Client: The target is the molybdopterin synthase catalytic subunit from Alphaproteobacteria: MGVRVQTDPFNAGAELKTFSSVQTNAGAVVTFTGIVRDLPDNPLAFMEIEHYPGMTEKALEKICDTAIERWKLADALVIHRYGKLTAGEDIMMVATASKHRKDAFEAAEFLMDYLKSRAPFWKKEHAKDGADWVAQRSEDEDALNRW

The starting nanobody is: QVQLVESGGGLVQAGGSLRLSCAASGRNLNDYSIGWFRQAQGKEREFVATIMWFVGFPYYTNSVKGRFTISRDDATNTVYLQMNSLKPEDTAIYYCAAIRSWNLPPSELAKAVDYWGQGTQVTVSS

Computed backbone of the complex, before any changes:
């Protein structure tokens, strides 16, 4: 199980290859990568992401541990960046490994739903029209009801 | 619904100590972090400290680090704020708060609070 909160970029493809290559008892790997979206109508100058140091890492570790226990995962990986990010940069990734694909898919969705709603990150988008905090959407909170 | 009831406020001399309690009740308490905010006269509510319910990790605003300790008792669903080395600047109404979303900076976090207690007055005299 790996949890990293970092300013440095990561290579999602290389991370996935490393993660997959060390699995000895898994038949399925699922991954998701979040990317800073470019907005053609109001181009984003950068996204500023910050967190609650210490608390954020512990929250991600617990969410990851919960996924591993609930779906009997062989492994899980969460990498999340903070700092200034521009359009096209990878923000974060998750990866899950399990014997069978159903568990890997469900656990990856669980990780994404909880990261989006419960991980202590705050984000500010800086565009030419000004800067605004990224608000939590109601569907993000609703997504947790299924778990 | 979550309900929060504070107690333990009062008058204390500078350098003294108080312990605040927040009894939490309701459904899905494990979904919330319980924390403390305070409001001095003429100011907005400001974040003081929190403890994440599901991991038990404390987080403090800089002005209280080393002086305040937050803790929880799972058996009674109660969160405590031990306030030591109190200063006149700590005088405020202290509110217990329940929060699920941590997607705002500490200076804006009051806007993300789901449930508030009624508050308890802490007065620190010089």
């Amino acid at each position: 199980m790996g949890v990293r909160v970092q300013t440095d970029p990561f290579n999602a493809g290389a991370e996935l290859k490393t993660f997959s290559s060390v699995q000895t008892n898994a038949g399925a790997v699922v991954t998701f990568t979040g990317i800073v979206r470019d907005l053609p109508d109001n181009p984003l100058a950068f996204m500023e992401i910050e967190h609650y140091p210490g608390m954020t890492e512990k929250a991600l570790e617990k969410i990851c541990d919960t996924a591993i226990e609930r779906w009997k995962l062989a492994d899980a990986l969460v990498i999340h960046r903070y700092g200034k990010l521009t359009a096209g940069e990878d923000i974060m990734m998750v990866a899950t490994a399990s014997k069978h694909r159903k568990d890997a898919f469900e656990a990856a969705e669980f990780l994404m739903d909880y990261l989006k709603s419960r991980a202590p990150f705050w984000k500010k988008e800086h565009a030419k029209d000004g800067a605004d905090w990224v608000a939590q959407r109601s569907e993000d909170e609703d997504a947790l009801n299924r778990w | 619904q979550v309900q929060l009831v504070e107690s333990g406020g009062g008058l204390v001399q500078a350098g003294g100590s108080l312990r605040l309690s927040c009894a939490a009740s309701g459904r899905n308490l494990n979904d919330y972090s319980i924390g403390w905010f305070r409001q001095a006269q003429g100011k907005e509510r400001e974040f003081v400290a929190t403890i994440m319910w599901f991991v038990g990790f404390p987080y403090y605003t800089n002005s209280v680090k080393g002086r305040f300790t937050i803790s929880r008792d799972d058996a009674t669903n109660t969160v405590y704020l031990q306030m030591n080395s109190l200063k006149p600047e700590d005088t405020a109404i202290y509110y217990c708060a329940a929060i699920r979303s941590w997607n705002l900076p500490p200076s804006e976090l009051a806007k993300a609070v789901d449930y508030w207690g009624q508050g308890t007055q802490v007065t620190v005299s010089s």

Consultant: Every structure and binding effect discussed here is computed, not measured.

Client: Numbering sequentially along each chain, the first trial changes binder arginine 100 to asparagine and asparagine 103 to histidine. Arg100 forms a salt bridge with target Glu141 but lies against positively charged Arg118, while Asn103 only grazes the target. Should I worry?

Consultant: No, predicted binding is about the same, so the starting design remains the reference. Asn100 has no stable contact, while His103 hydrogen-bonds to the target backbone at Lys116 and Phe121 and touches Gln136. Losses and gains may cancel.

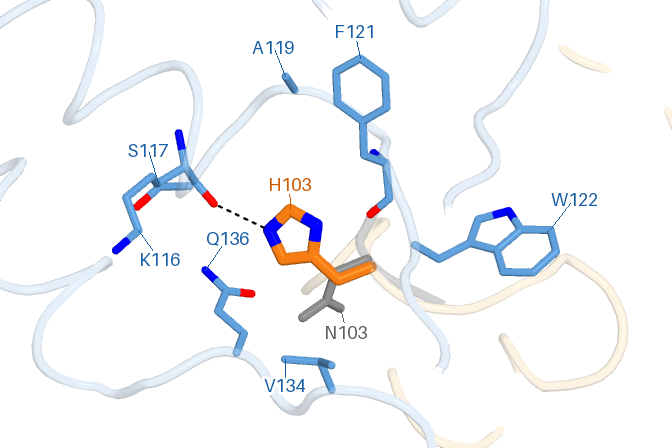
Asparagine 103 (gray) to histidine (orange), with target residues including Lys116, Phe121 and Gln136 in blue. In every panel, a dashed line is a polar contact in that particular model; the text follows the consensus of the predictions, so the two can differ.

Client: Binder Leu109 just brushes target Tyr52. Would leucine 109 to phenylalanine give a firmer hold?

Consultant: No, the predicted hold is far weaker. Phe109 does rest against that tyrosine, so the contacts don't explain the loss.

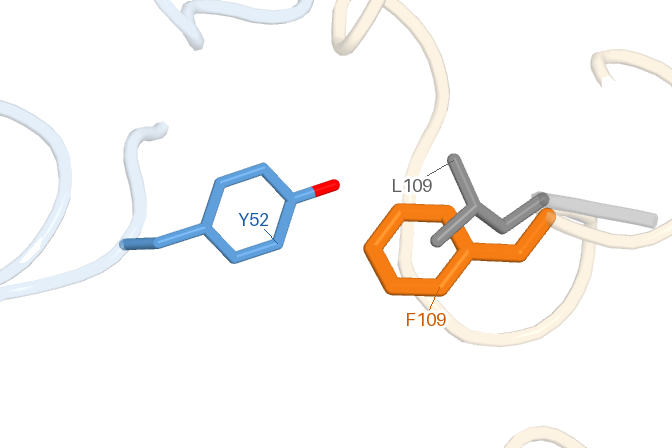
Leucine 109 to phenylalanine, beside target Tyr52.

Client: Binder Pro105 sits against target Trp122 and Trp133. Is proline 105 to arginine better, worse or equivalent?

Consultant: Far worse, as modelled. Arg105 reaches both tryptophans, though binder Val55 loses target Lys62. Proline's compact, rigid ring probably suits this aromatic surface better than a flexible, charged chain.

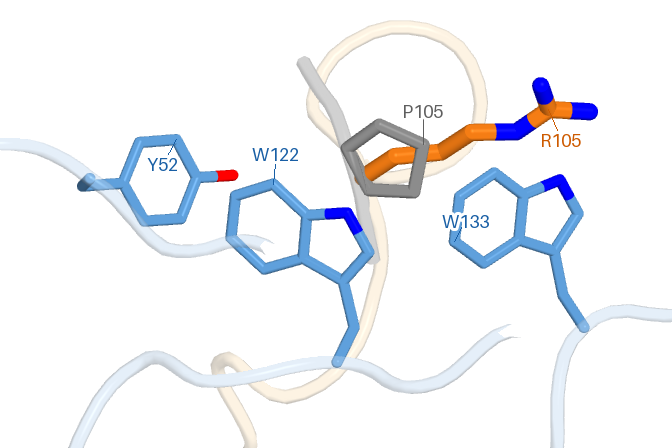
Proline 105 to arginine, with target Tyr52, Trp122 and Trp133.

Client: Does asparagine 103 to glutamine help or harm? Binder Asn103 only skims the target around Phe121 and Gln136.

Consultant: Neither, really, in the prediction. Gln103 hydrogen-bonds to the target backbone at Lys116 and Ala119 and leans on Phe121. Those bonds may only repay the cost of displacing water.

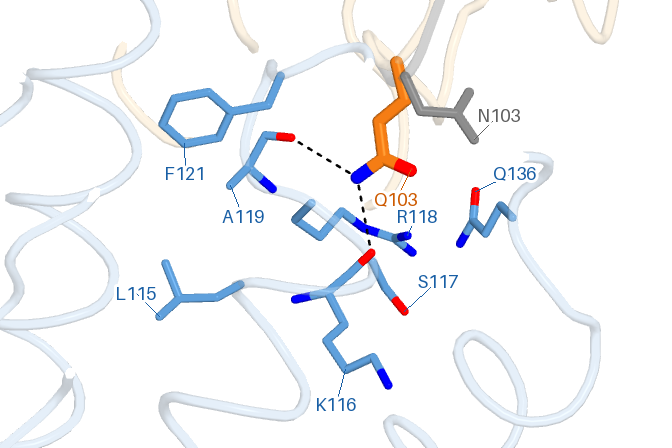
Asparagine 103 to glutamine, near target Lys116, Ala119 and Phe121.

Client: Binder Tyr59 touches target Tyr52 and Met55, and binder Pro106 meets the same tyrosine. Does tyrosine 59 to lysine with proline 106 to alanine raise binding?

Consultant: It doesn't; predicted binding falls sharply. The variant cannot be placed reliably, so its contacts are unknown. Removing two rings around target Tyr52 may be responsible.

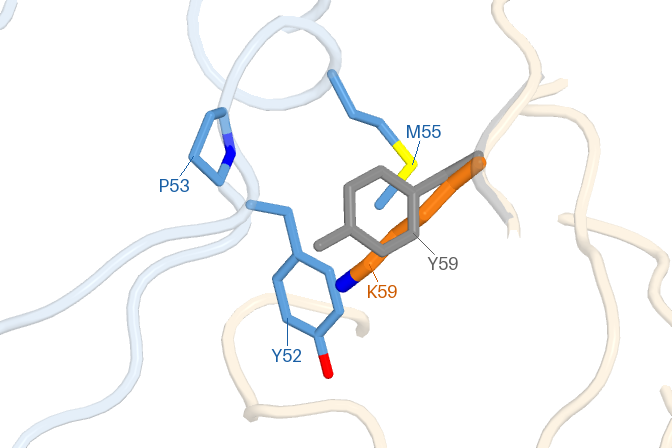
Tyrosine 59 to lysine, overlaid on the reference pose beside target Tyr52, Pro53 and Met55.

Client: Is proline 106 to tyrosine, at that contact with target Tyr52, stronger than the reference?

Consultant: No, it is predicted to be weaker. Binder Tyr106 keeps the contact, so the cause is unclear; its bulky ring may fit awkwardly.

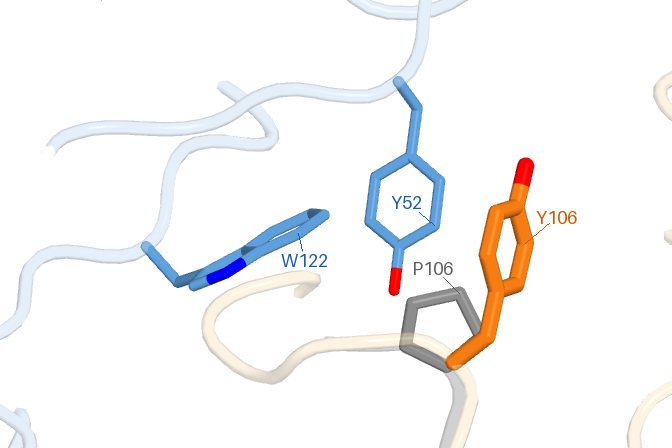
Proline 106 to tyrosine, with target Tyr52 and Trp122.

Client: Binder Phe57 covers target Gly54, Met55 and Lys58, and binder Tyr59 covers target Tyr52 and Met55. Should phenylalanine 57 to tyrosine with tyrosine 59 to serine worry me?

Consultant: Yes, binding is predicted to worsen. Tyr57 keeps its partners, but Ser59 leaves target Met55 and hardly reaches Tyr52. That lost packing is a plausible cause, though neither substitution is isolated.

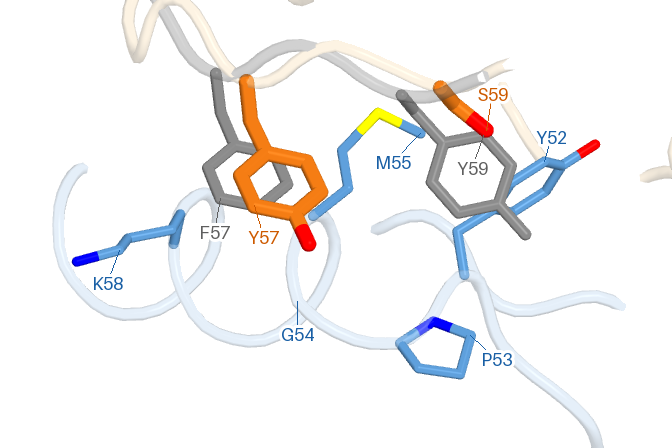
Phenylalanine 57 to tyrosine and tyrosine 59 to serine, with target Tyr52, Met55 and Lys58.

Client: Would phenylalanine 57 to leucine alone, over target Gly54, Met55 and Lys58, grip more firmly?

Consultant: No, less firmly, as computed. Leu57 retains only Lys58, and new contacts elsewhere with target Ala59, Ile63 and Arg118 don't compensate. A broad ring probably covers the start of this helix better.

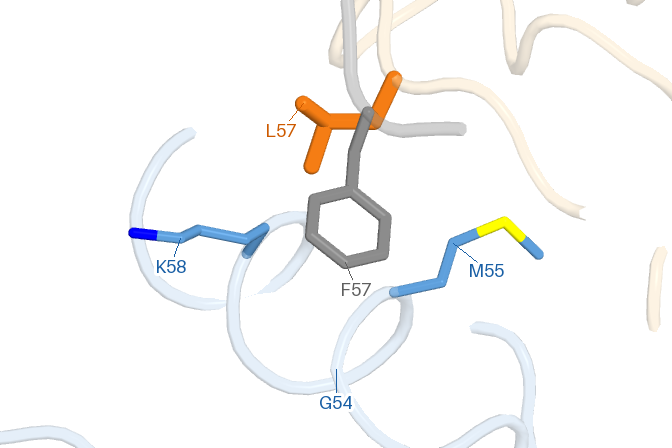
Phenylalanine 57 to leucine, with target Gly54, Met55 and Lys58.

Client: Binder Phe54 lies against target Ala59 and Lys62, further along the helix that binder Phe57 touches. How do you rate phenylalanine 54 to tyrosine with phenylalanine 57 to arginine?

Consultant: A worse binder, by prediction. Tyr54 meets target Lys62 and Ile63, while Arg57 keeps only target Lys58, bringing positive charges together. Repulsion and lost packing may both contribute.

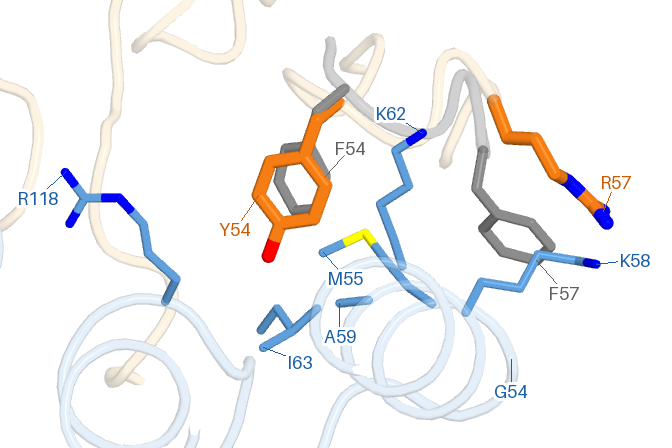
Phenylalanine 54 to tyrosine and phenylalanine 57 to arginine, near target Lys58, Lys62 and Ile63.

Client: Binder Tyr59 and Trp102 both touch target Tyr52 and Met55, and the tryptophan also reaches target Pro120. Plainly, does tyrosine 59 to valine with tryptophan 102 to valine help or harm?

Consultant: It greatly harms predicted binding. Val59 keeps its partners, but Val102 loses target Met55. The salt bridge to target Glu141 disappears, while one forms between binder Asp31 and target Arg118. Two small valines may leave the interface underfilled.

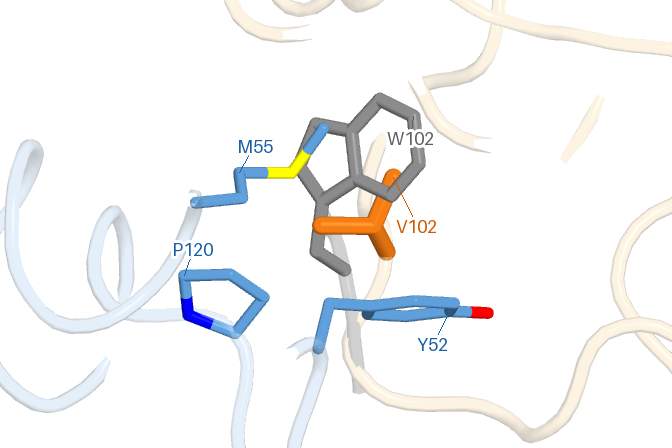
Tryptophan 102 to valine, with target Tyr52, Met55 and Pro120.

Client: Does proline 106 to glutamine, replacing the ring against target Tyr52, raise binding?

Consultant: It doesn't; computed binding is flat, and the reference stays. Gln106 makes a backbone hydrogen bond to that tyrosine, perhaps offsetting the lost packing.

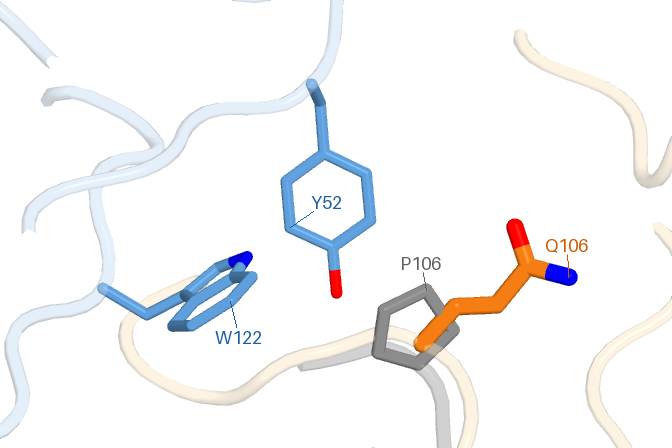
Proline 106 to glutamine, with target Tyr52 and Trp122.

Client: Binder Pro105 rests on target Trp122 and Trp133, and binder Leu109 grazes target Tyr52. Is proline 105 to glutamine with leucine 109 to lysine stronger than the reference?

Consultant: No, it is predicted to be far weaker, with no dependable bound arrangement. Losing proline's rigidity could matter, but the two effects can't be separated.

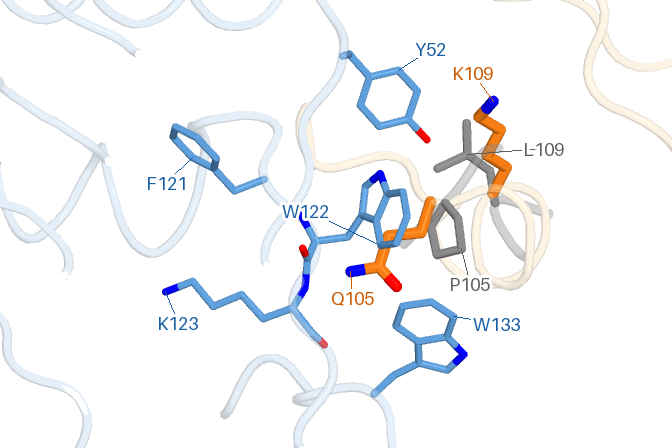
Proline 105 to glutamine and leucine 109 to lysine, overlaid on the reference pose near target Tyr52, Trp122 and Trp133.

Client: Binder Trp102 contacts target Tyr52, Met55 and Pro120, while binder Asn103 is scarcely engaged. Might tryptophan 102 to methionine with asparagine 103 to threonine wreck binding?

Consultant: No, the pair is expected to enhance it, and both substitutions enter the new reference. Met102 keeps target Tyr52 and Pro120, Thr103 makes only glancing contact, and binder Val55 gains target Ala59. Flexible methionine may settle more easily, but neither substitution can take sole credit. Like Val102, Met102 loses target Met55, so that loss alone is unlikely to explain the valine pair's result.

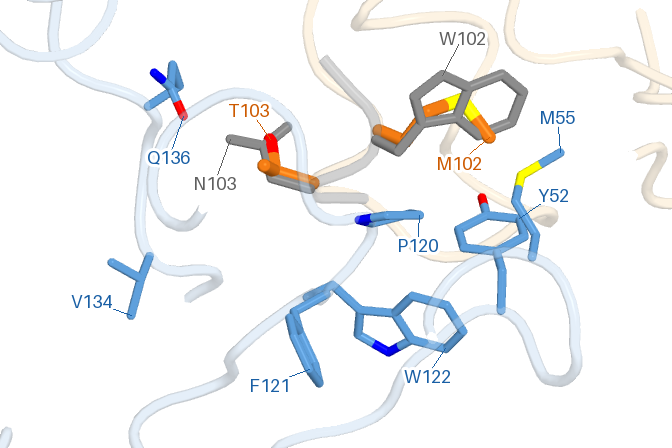
Tryptophan 102 to methionine and asparagine 103 to threonine, near target Tyr52, Pro120 and Gln136.

Client: Binder Thr103 now brushes target Phe121, Trp122 and Gln136. Would threonine 103 to leucine hold on more firmly?

Consultant: Yes, more firmly in the prediction, and this becomes the reference. Leu103 settles against target Gln136. Binder Ser101 gains a hydrogen bond to target Arg118, and binder Met102 and Leu109 engage target Met55 and Tyr52, respectively. The larger nonpolar side chain may seat the whole CDR3 loop better.

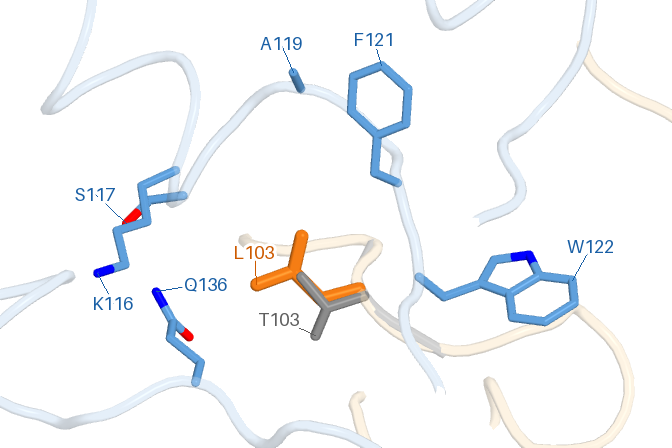
Threonine 103 to leucine, near target Phe121, Trp122 and Gln136.

Client: Binder Leu104 touches target Trp133 and makes a backbone hydrogen bond to target Tyr52; binder Pro105 meets target Trp122 and Trp133. Is leucine 104 to tyrosine with proline 105 to tyrosine better, worse or equivalent?

Consultant: Far worse, as modelled. Those contacts persist, but binder Tyr59 loses target Pro53 and Met55. The larger rings may shift the binder away from that patch.

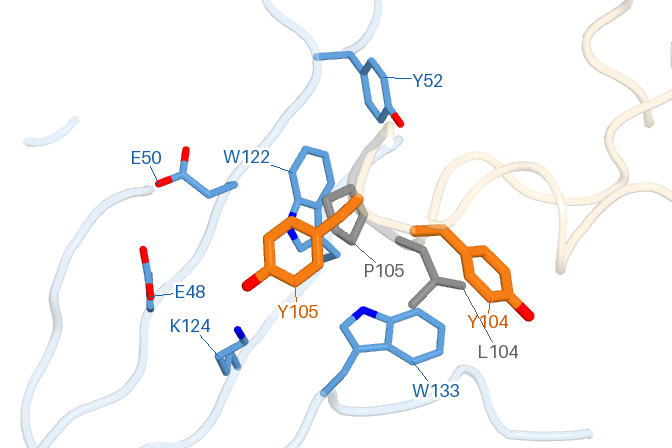
Leucine 104 to tyrosine and proline 105 to tyrosine, near target Tyr52, Trp122 and Trp133.

Client: Does proline 105 to tryptophan alone, against the same target tryptophans, help or harm?

Consultant: It severely harms predicted binding. Trp105 touches both, but binder Tyr59 loses target Met55, and binder Ser101 loses its hydrogen bonds to target Ser117 and Arg118. Proline probably maintains a loop shape that other contacts depend on.

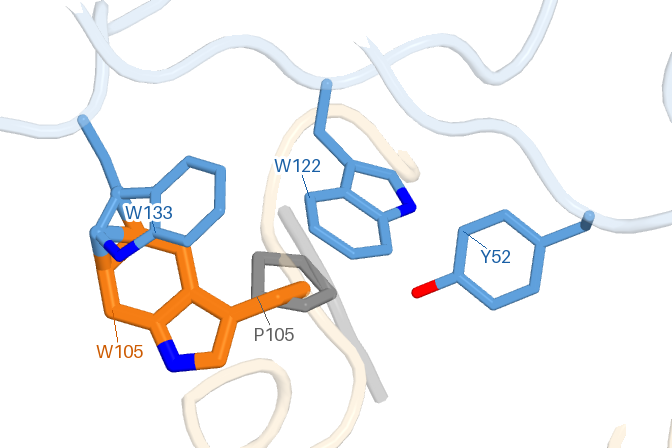
Proline 105 to tryptophan, with target Tyr52, Trp122 and Trp133.

Client: Binder Val55 lies against target Lys58 and Ala59. Does valine 55 to lysine raise binding?

Consultant: It doesn't; it lowers predicted binding. Lys55 keeps only target Lys58, although binder Thr50 picks up target Met55. A positive side chain probably suits this lysine-bearing helix poorly.

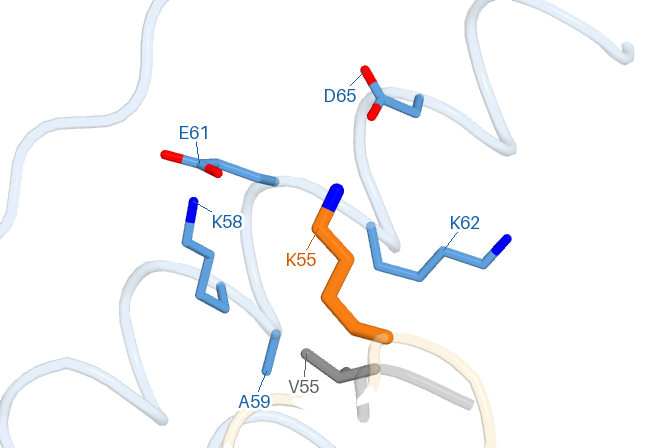
Valine 55 to lysine, near target Lys58, Ala59 and Lys62.

Client: Which design is best overall?

Consultant: The one carrying tryptophan 102 to methionine and asparagine 103 to leucine. It has a confidently modelled interface and is predicted to bind far better than the start: QVQLVESGGGLVQAGGSLRLSCAASGRNLNDYSIGWFRQAQGKEREFVATIMWFVGFPYYTNSVKGRFTISRDDATNTVYLQMNSLKPEDTAIYYCAAIRSMLLPPSELAKAVDYWGQGTQVTVSS

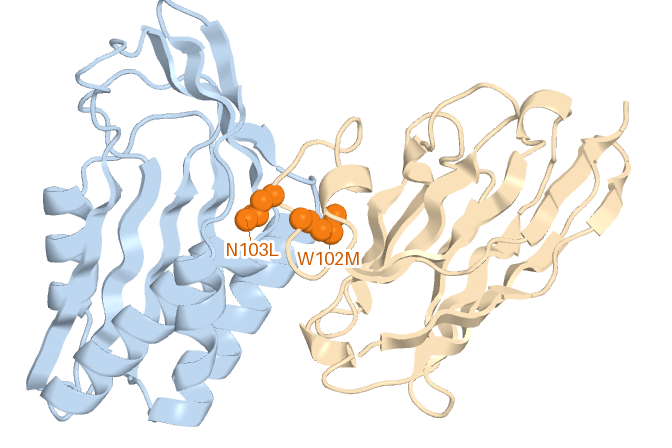
The final complex, with the target pale blue, the binder pale orange, and binder Met102 and Leu103 as orange spheres.

Client: What does this target want from a binder?

Consultant: The predictions favor nonpolar coverage of target Tyr52, Met55, Pro120 and the adjoining helix face. In the binder's CDR2, that means Met52, Phe54, a compact Val55 and aromatic rings at 57 and 59. In CDR3, they favor methionine at 102 together with leucine at 103, followed by Leu104 and especially Pro105 at the target's tryptophans. Binder Ser101 supplies hydrogen bonds, while Arg100 seems replaceable, at least alongside His103, and position 106 accepts glutamine.

They disfavor replacing Pro105, putting aromatic rings at binder 106 or 109, shrinking the rings at 57 and 59, and placing positive charges near target Lys58. Extra hydrogen bonds from binder position 103 bring no clear predicted gain, whereas leucine's nonpolar packing does.